Substitutions in a nanobody against YtxJ

The target is the bacillithiol system redox-active protein YtxJ from Flavobacteriales.

Target sequence: MENWRTLNTIEGIDAIIEASNHKPQIIFKHSTTCGISANAHHKLENDFSELEGKVDFYYLDLLANRPISNAVADKTGVLHQSPQIILLKNGEVAYTVTHLAINPTKIAEHL

Starting nanobody, numbered sequentially along the chain: QVQLVESGGGLVQPGRSLRLSCAASGYISSISLIAWYRQAPGKQRELVASIFRDGTTGYADSVKGRFTISRDNGKNTVYLQMNSLKPEDTAVYYCNVGARKYWGQGTQVTVSS

Computed backbone of the complex, before any changes:
Amino acid sequence: MENWRTLNTIEGIDAIIEASNHKPQIIFKHSTTCGISANAHHKLENDFSELEGKVDFYYLDLLANRPISNAVADKTGVLHQSPQIILLKNGEVAYTVTHLAINPTKIAEHL
Amino acid sequence: QVQLVESGGGLVQPGRSLRLSCAASGYISSISLIAWYRQAPGKQRELVASIFRDGTTGYADSVKGRFTISRDNGKNTVYLQMNSLKPEDTAVYYCNVGARKYWGQGTQVTVSS
């Protein structure tokens, strides 16, 4: 997705938390070998218009970036799940949702 | 600003229970996520349990089924009920809000025969 940034550094997590003070930030944890993750990915791709322009959206490849994923949980206080959406606003977690409940329209309601 | 005070730690034998409390100076009902971390000697601080505003909880695998996090917005307090304690649970336990922004001073839990 052209609008999706990549989260692949620990320093990027701190930058995302800080940036959430100015614009909503989303971290999307995704496993390339998981069917439920693939389903969530397709929903987000197909209905991304609900979020477009309103958030900075970060894609986190779990298999390639396990230490980064662990650091996200540690830094945000949101225990790891796959797939998982973490919405950050004002330096805090505003919303989180996992698995088949991931829905772009519902995420947008928390912006 | 939020100030956090943990209490309820102590020395207990394996298999026993403790209940930790985290009292907050601000209204916890306005805080979206509250978490318990722990730090054993010589180890990095690790996330143990979290509770979201809507009551959704999460637990580290090492404590799942033994620990229960809860919040009482009327008392402005978050609890960690720790059952079936093991020596591996020995650590300083910290309450946290604001994506690691506000921390308490910690409460020591020691599990030893």

All structures and outcomes here are computed predictions, untested by experiment.

The first candidate makes S50H in the nanobody's CDR2, where serine hydrogen bonds to the backbone of target G77. The substitution is predicted to be helpful and enters the working design. Histidine hydrogen bonds to the backbone of target L79 and packs against V78 and L79, while binder A35, L47 and A99 gain contacts and R100 loses one. The ring probably suits this loop because it offers both a polar group and a surface for packing.

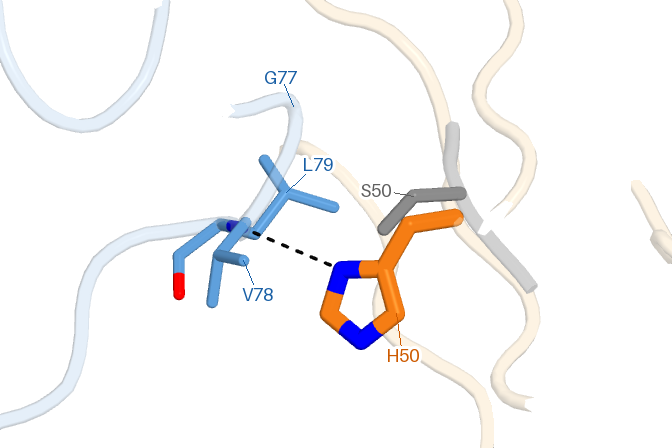
S50H beside target G77, V78 and L79, with the old side chain gray, the new one orange and target residues blue. In every panel, a dashed line is a polar contact in that particular model; some don't hold up in repeat predictions, and the text doesn't count them.

Next, L33Y in CDR1 is paired with R53K in CDR2. The leucine rests on target G77, and the arginine only grazes target A94. This candidate is far inferior by the score. It has no reliably predicted pose, so its contacts cannot be read. Tyrosine may be too bulky against the loop, though the lysine could also be responsible.

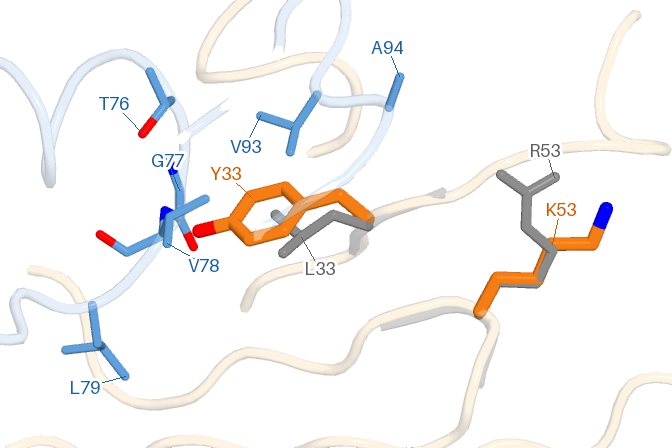
L33Y and R53K laid onto the earlier design's pose, near target T76 to L79, V93 and A94.

T56N changes a CDR2 residue with no lasting target contact, and R100N removes a CDR3 arginine that currently forms a salt bridge with target E92. The pair is predicted to be helpful, and both are carried forward. N100 hydrogen bonds to the backbone of target D74 and packs on K75, N56 just reaches target T96, and binder A99 leaves target I17. A neutral amide may serve well at this helix end, but neither substitution can be credited alone.

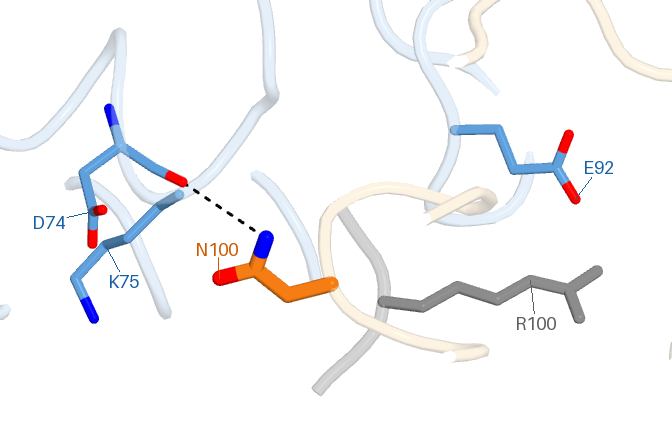
R100N with target D74, K75 and E92.

The next candidate combines F52W and A99P. In CDR2, F52 lies on the target strand at V93, A94 and Y95, while A99 in CDR3 lightly touches target K75, T76 and G91. By the score, the result is much inferior. Tryptophan covers V93, Y95 and T96, and proline packs on I17, T76, G91 and E92, but binder N100 loses its hydrogen bond to D74. Extra contact is no guarantee of a better fit: proline may distort CDR3, or the larger ring may sit poorly.

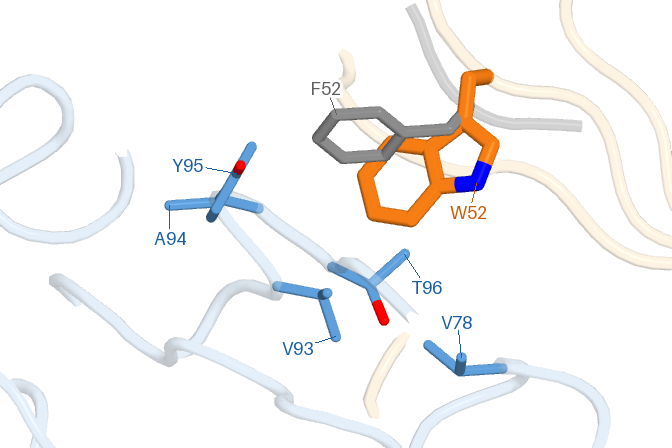
F52W with target V78 and V93 to T96.

S32F replaces a CDR1 serine that hydrogen bonds to the backbone of target V93. This substitution is predicted to be harmful. The new ring packs along target V93 to T96, and binder F52 gives up V93, A94 and Y95 for T96. The two phenylalanines seem to compete for one patch, at the added cost of the serine's hydrogen bond.

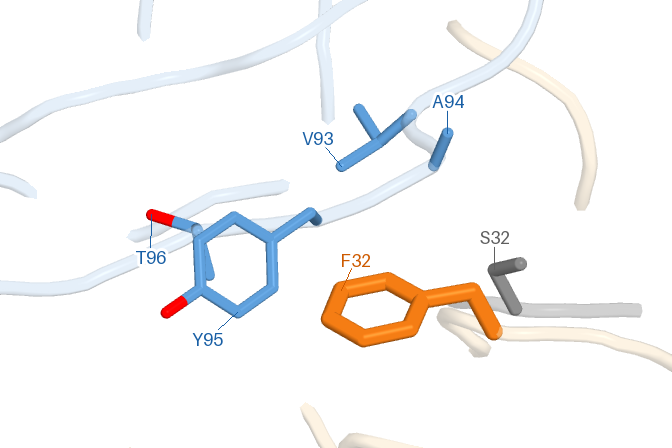
S32F with target V93, A94, Y95 and T96.

Two CDR1 positions now change together, as L33W and A35K. L33 packs on target G77, V78 and V93, and A35 brushes G77. The prediction is that the pair is very harmful, and no dependable pose emerges. Both side chains grow beside the same target loop, so crowding is plausible, as is the cost of burying a lysine.

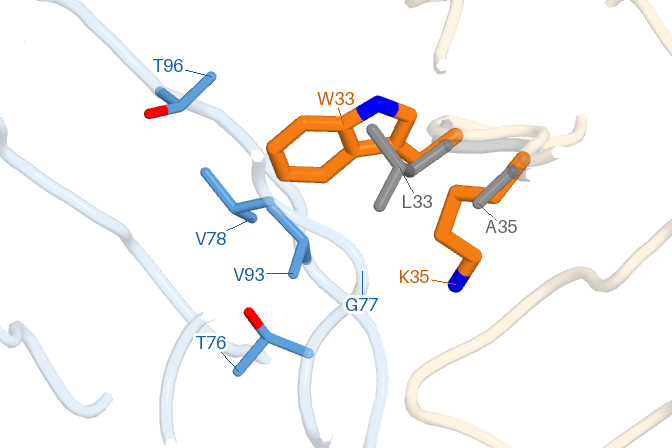
L33W and A35K with target T76, G77, V78, V93 and T96.

Y59R alters a CDR2 tyrosine at the fringe of target L79, and A99D alters the alanine near target K75, T76 and G91. The candidate proves far inferior by the score, with its placement on the target uncertain. Aspartate might be repelled by nearby target E92, but the two new charges cannot be judged separately.

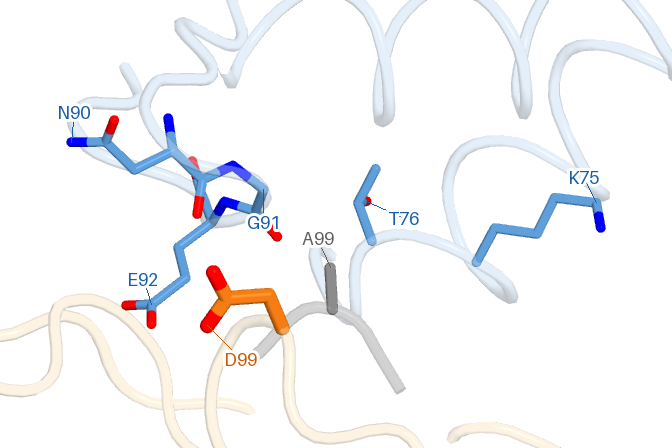
A99D laid onto the earlier design's pose, near target K75, T76, N90, G91 and E92.

H50S restores the original serine in place of the histidine that holds target V78 and L79. It comes with G98R in CDR3, where glycine makes slight contact with target G91 and E92. Together they are predicted to be harmful. S50 returns to the G77 backbone, R98 only skims N90, G91 and E92, and binder L33 and F52 lose target V78 and Y95, respectively. Given the earlier gain from S50H alone, losing histidine is the likelier cause.

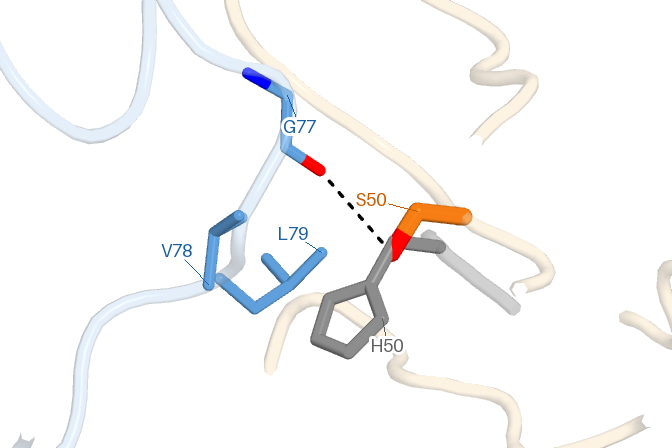
H50S with target G77, V78 and L79.

S32F returns with Y59F, changing the serine bonded to target V93 and the tyrosine that grazes target L79. This combination is inferior by the score. F59 remains peripheral, and F32 again occupies the strand and shifts binder F52 to target T96. The resemblance to S32F alone suggests that removing the tyrosine hydroxyl matters little.

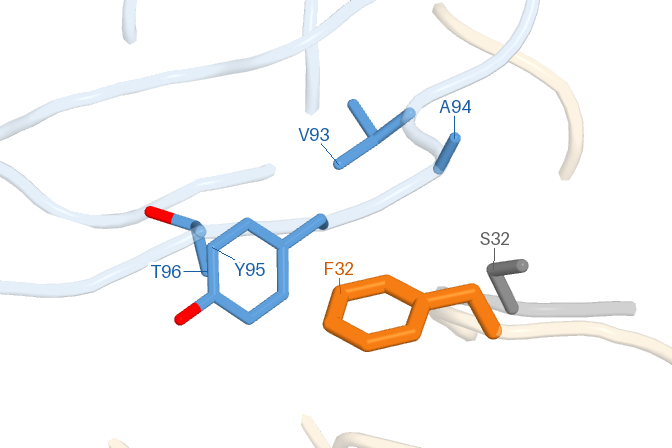
S32F beside the target strand from V93 to T96.

A99T modestly enlarges the alanine bordering target K75, T76 and G91. It is predicted to be harmless but brings no clear gain, so the working design keeps alanine. Threonine packs on T76 and hydrogen bonds to the V93 backbone, and binder K101 gains a salt bridge with target E92. Meanwhile, binder S32 and N100 lose their hydrogen bonds to V93 and D74. The gains and losses appear to cancel.

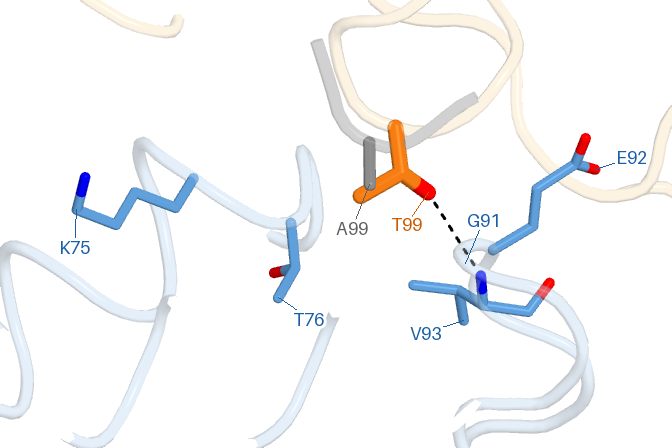
A99T with target K75, T76, G91, E92 and V93.

Another candidate joins S32F to G98Y, replacing the serine at target V93 and the glycine next to target G91 and E92. The predicted effect is strongly harmful, and the complex has no trustworthy pose. Since S32F alone costs less, tyrosine probably adds a penalty, perhaps by crowding a second ring onto the same part of the target.

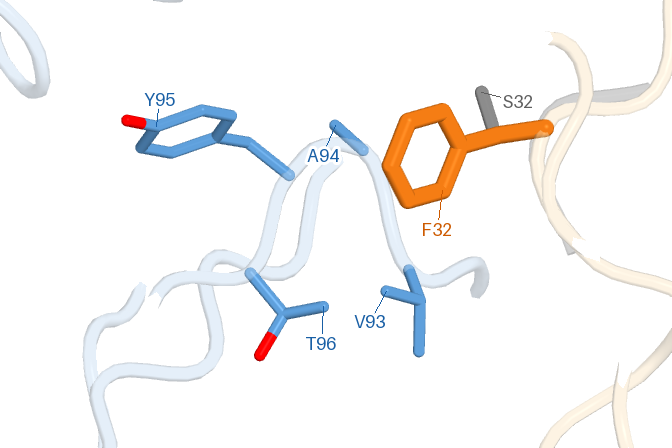
S32F shown with target residues V93 to T96.

L33T puts a smaller, polar side chain where leucine packs on target G77, V78 and V93. The score marks it as far inferior. Threonine makes only glancing contact with T76, G77, V78 and V93. As the sole change, it suggests that position 33 needs enough nonpolar bulk to fill the space between the target's loop and strand.

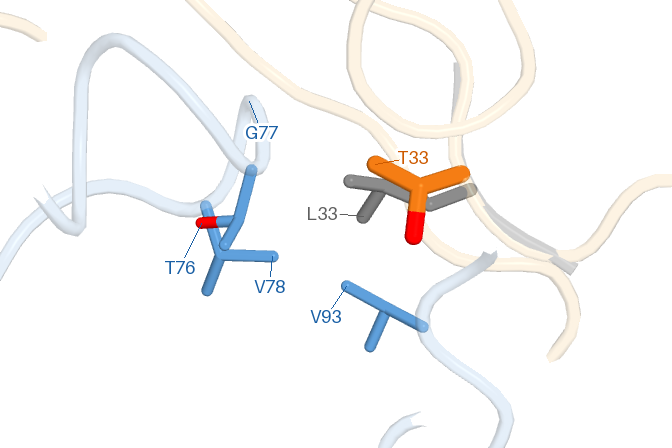
L33T with target T76, G77, V78 and V93.

F52L and Y59L exchange two CDR2 rings for leucines. F52 covers target V93, A94 and Y95, whereas Y59 has little contact with target L79. The pair is superior by the score and joins the working design. L52 packs on Y95 and T96, and L59 stays peripheral. Binder S32 gains a backbone hydrogen bond to target E92, although L33 loses V78. A smaller hydrophobic residue at 52 may let CDR1 settle against the strand, but its effect is not isolated.

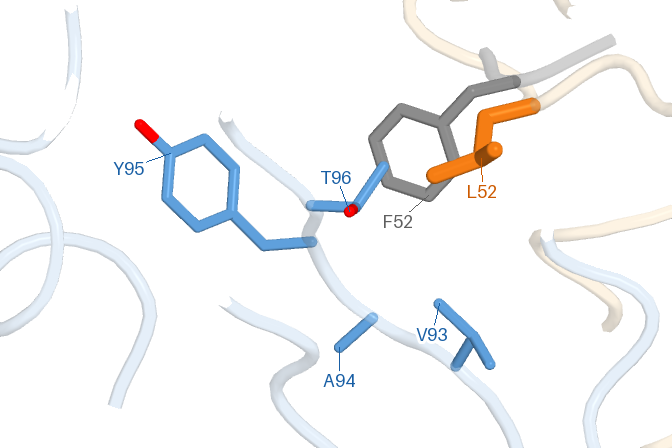
F52L with target V93, A94, Y95 and T96.

G98R and N100R place two arginines in CDR3. G98 skirts target G91 and E92, while N100 hydrogen bonds to the backbone of target D74 and K75 and packs on K75. This change is predicted to be helpful, and both arginines are kept. R98 hydrogen bonds to the N90 backbone and packs on E92, and R100 packs on D74 and K75, forming a salt bridge with D74. Binder S32 and L33 gain packing, while A35 and Y37 lose target G77 and R45 loses its salt bridge to D74. Long, positive side chains plausibly suit this acidic surface. Position 100 has now moved both to and from asparagine in improved pairs, so its value may depend on the surrounding residues.

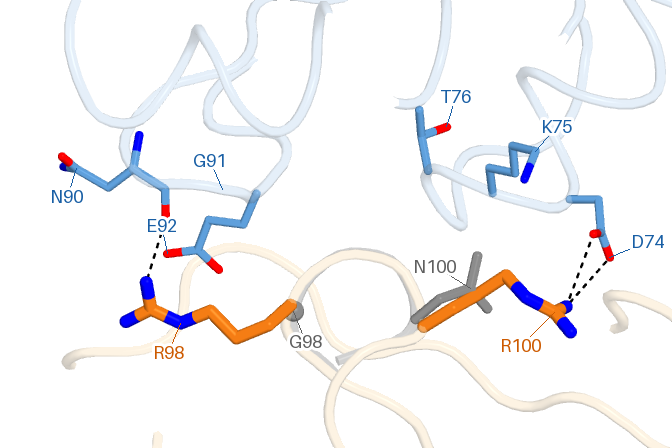
N100R and G98R with target D74, K75, T76, N90, G91 and E92.

L33I is tested with R53L. L33 packs on target G77, V78 and V93 and makes a backbone hydrogen bond to E92, while R53 has no consistent target contact. The candidate is about level by the score and is not adopted. Isoleucine retains V78 and V93, and L53 stays off the target. Binder A35 regains G77, and S32 loses its bond to V93. Isoleucine presumably works because it preserves leucine's size and hydrophobicity.

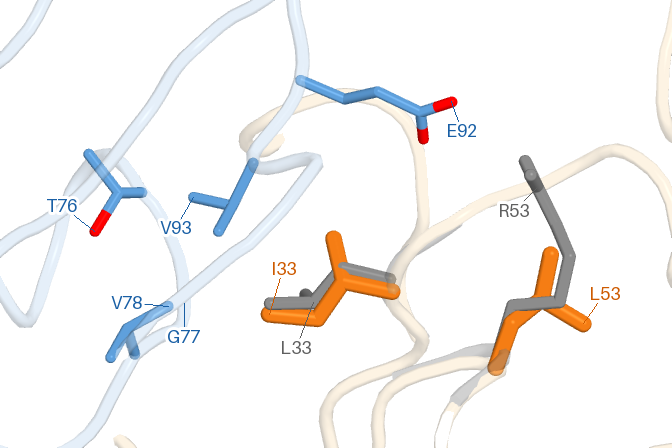
L33I and R53L with target T76, G77, V78, E92 and V93.

S32E and A99W change the serine that now hydrogen bonds to target E92 and V93 and the alanine that now packs on target I17. They are predicted to be very harmful. Binder E32 packs on V93 and A94 without those hydrogen bonds, W99 lies on target E92, and binder R100 loses D74 and K75. Glutamate may be unwelcome near the target's own E92, and tryptophan may displace CDR3.

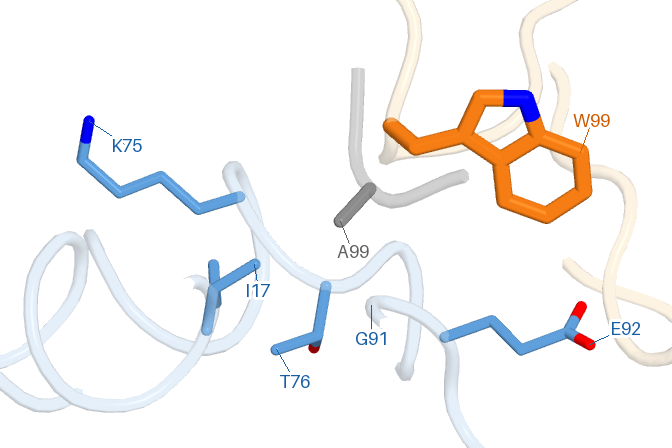
A99W with target I17, K75, T76, G91 and E92.

L52D introduces a negative charge where leucine packs on target Y95 and T96. It is inferior by the score, and by a wide margin. Aspartate scarcely reaches T96. Binder A35 and A99 pick up target G77 and K75, but A99 loses I17 and R100 loses D74, salt bridge included. Removing the hydrophobic contact probably unsettles the wider interface.

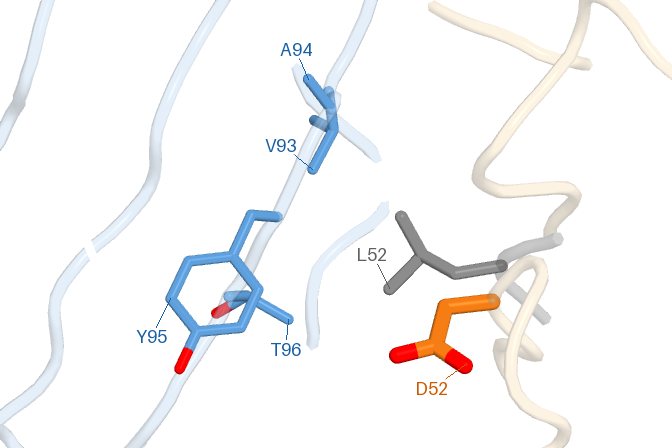
L52D with target V93, A94, Y95 and T96.

The best design is therefore the one reached with G98R and N100R. It differs from the start by S50H, F52L, T56N, Y59L and G98R, with position 100 back at arginine. It is far superior to the starting nanobody by the score, and its interface is predicted with confidence.

Final sequence: QVQLVESGGGLVQPGRSLRLSCAASGYISSISLIAWYRQAPGKQRELVAHILRDGNTGLADSVKGRFTISRDNGKNTVYLQMNSLKPEDTAVYYCNVRARKYWGQGTQVTVSS

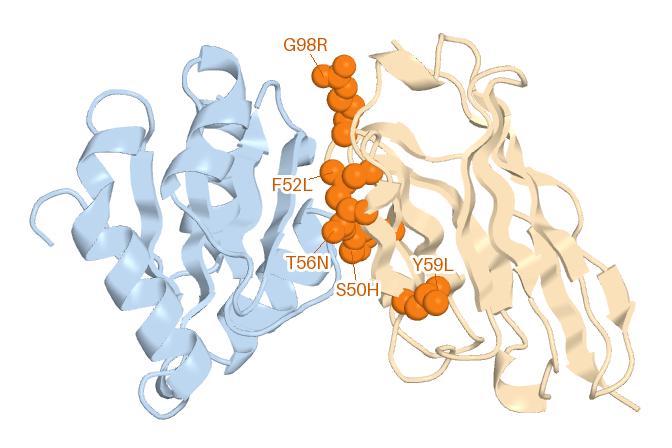
The final complex, with the target pale blue, the binder pale orange and side chains that differ from the start as orange spheres.

Against YtxJ, the predictions favor a binder that combines hydrogen bonds to exposed backbone with moderate hydrophobic packing. At the target's helix end and loop, A73 to L79, framework Y37 bonds to the D74 backbone, framework L47 supplies packing, and position 50 does better with histidine than serine. Position 33 bridges that loop and target V93, favoring leucine or isoleucine. Position 52 needs a hydrophobic side chain on the target strand, with leucine in the best design. Serine suits position 32 beside the backbone of target E92 and V93, and alanine or threonine fits at 99. Arginines at 98 and 100 are favored as a pair, reaching target N90, E92, D74 and K75.

The predictions argue most directly against phenylalanine at 32, threonine at 33 and aspartate at 52. Large rings at 33, 52, 98 or 99 beyond what the start carries, acids at 32 or 99, proline at 99, lysine at 35 or 53 and arginine at 59 also warrant caution, although each is seen only in a pair that fares poorly.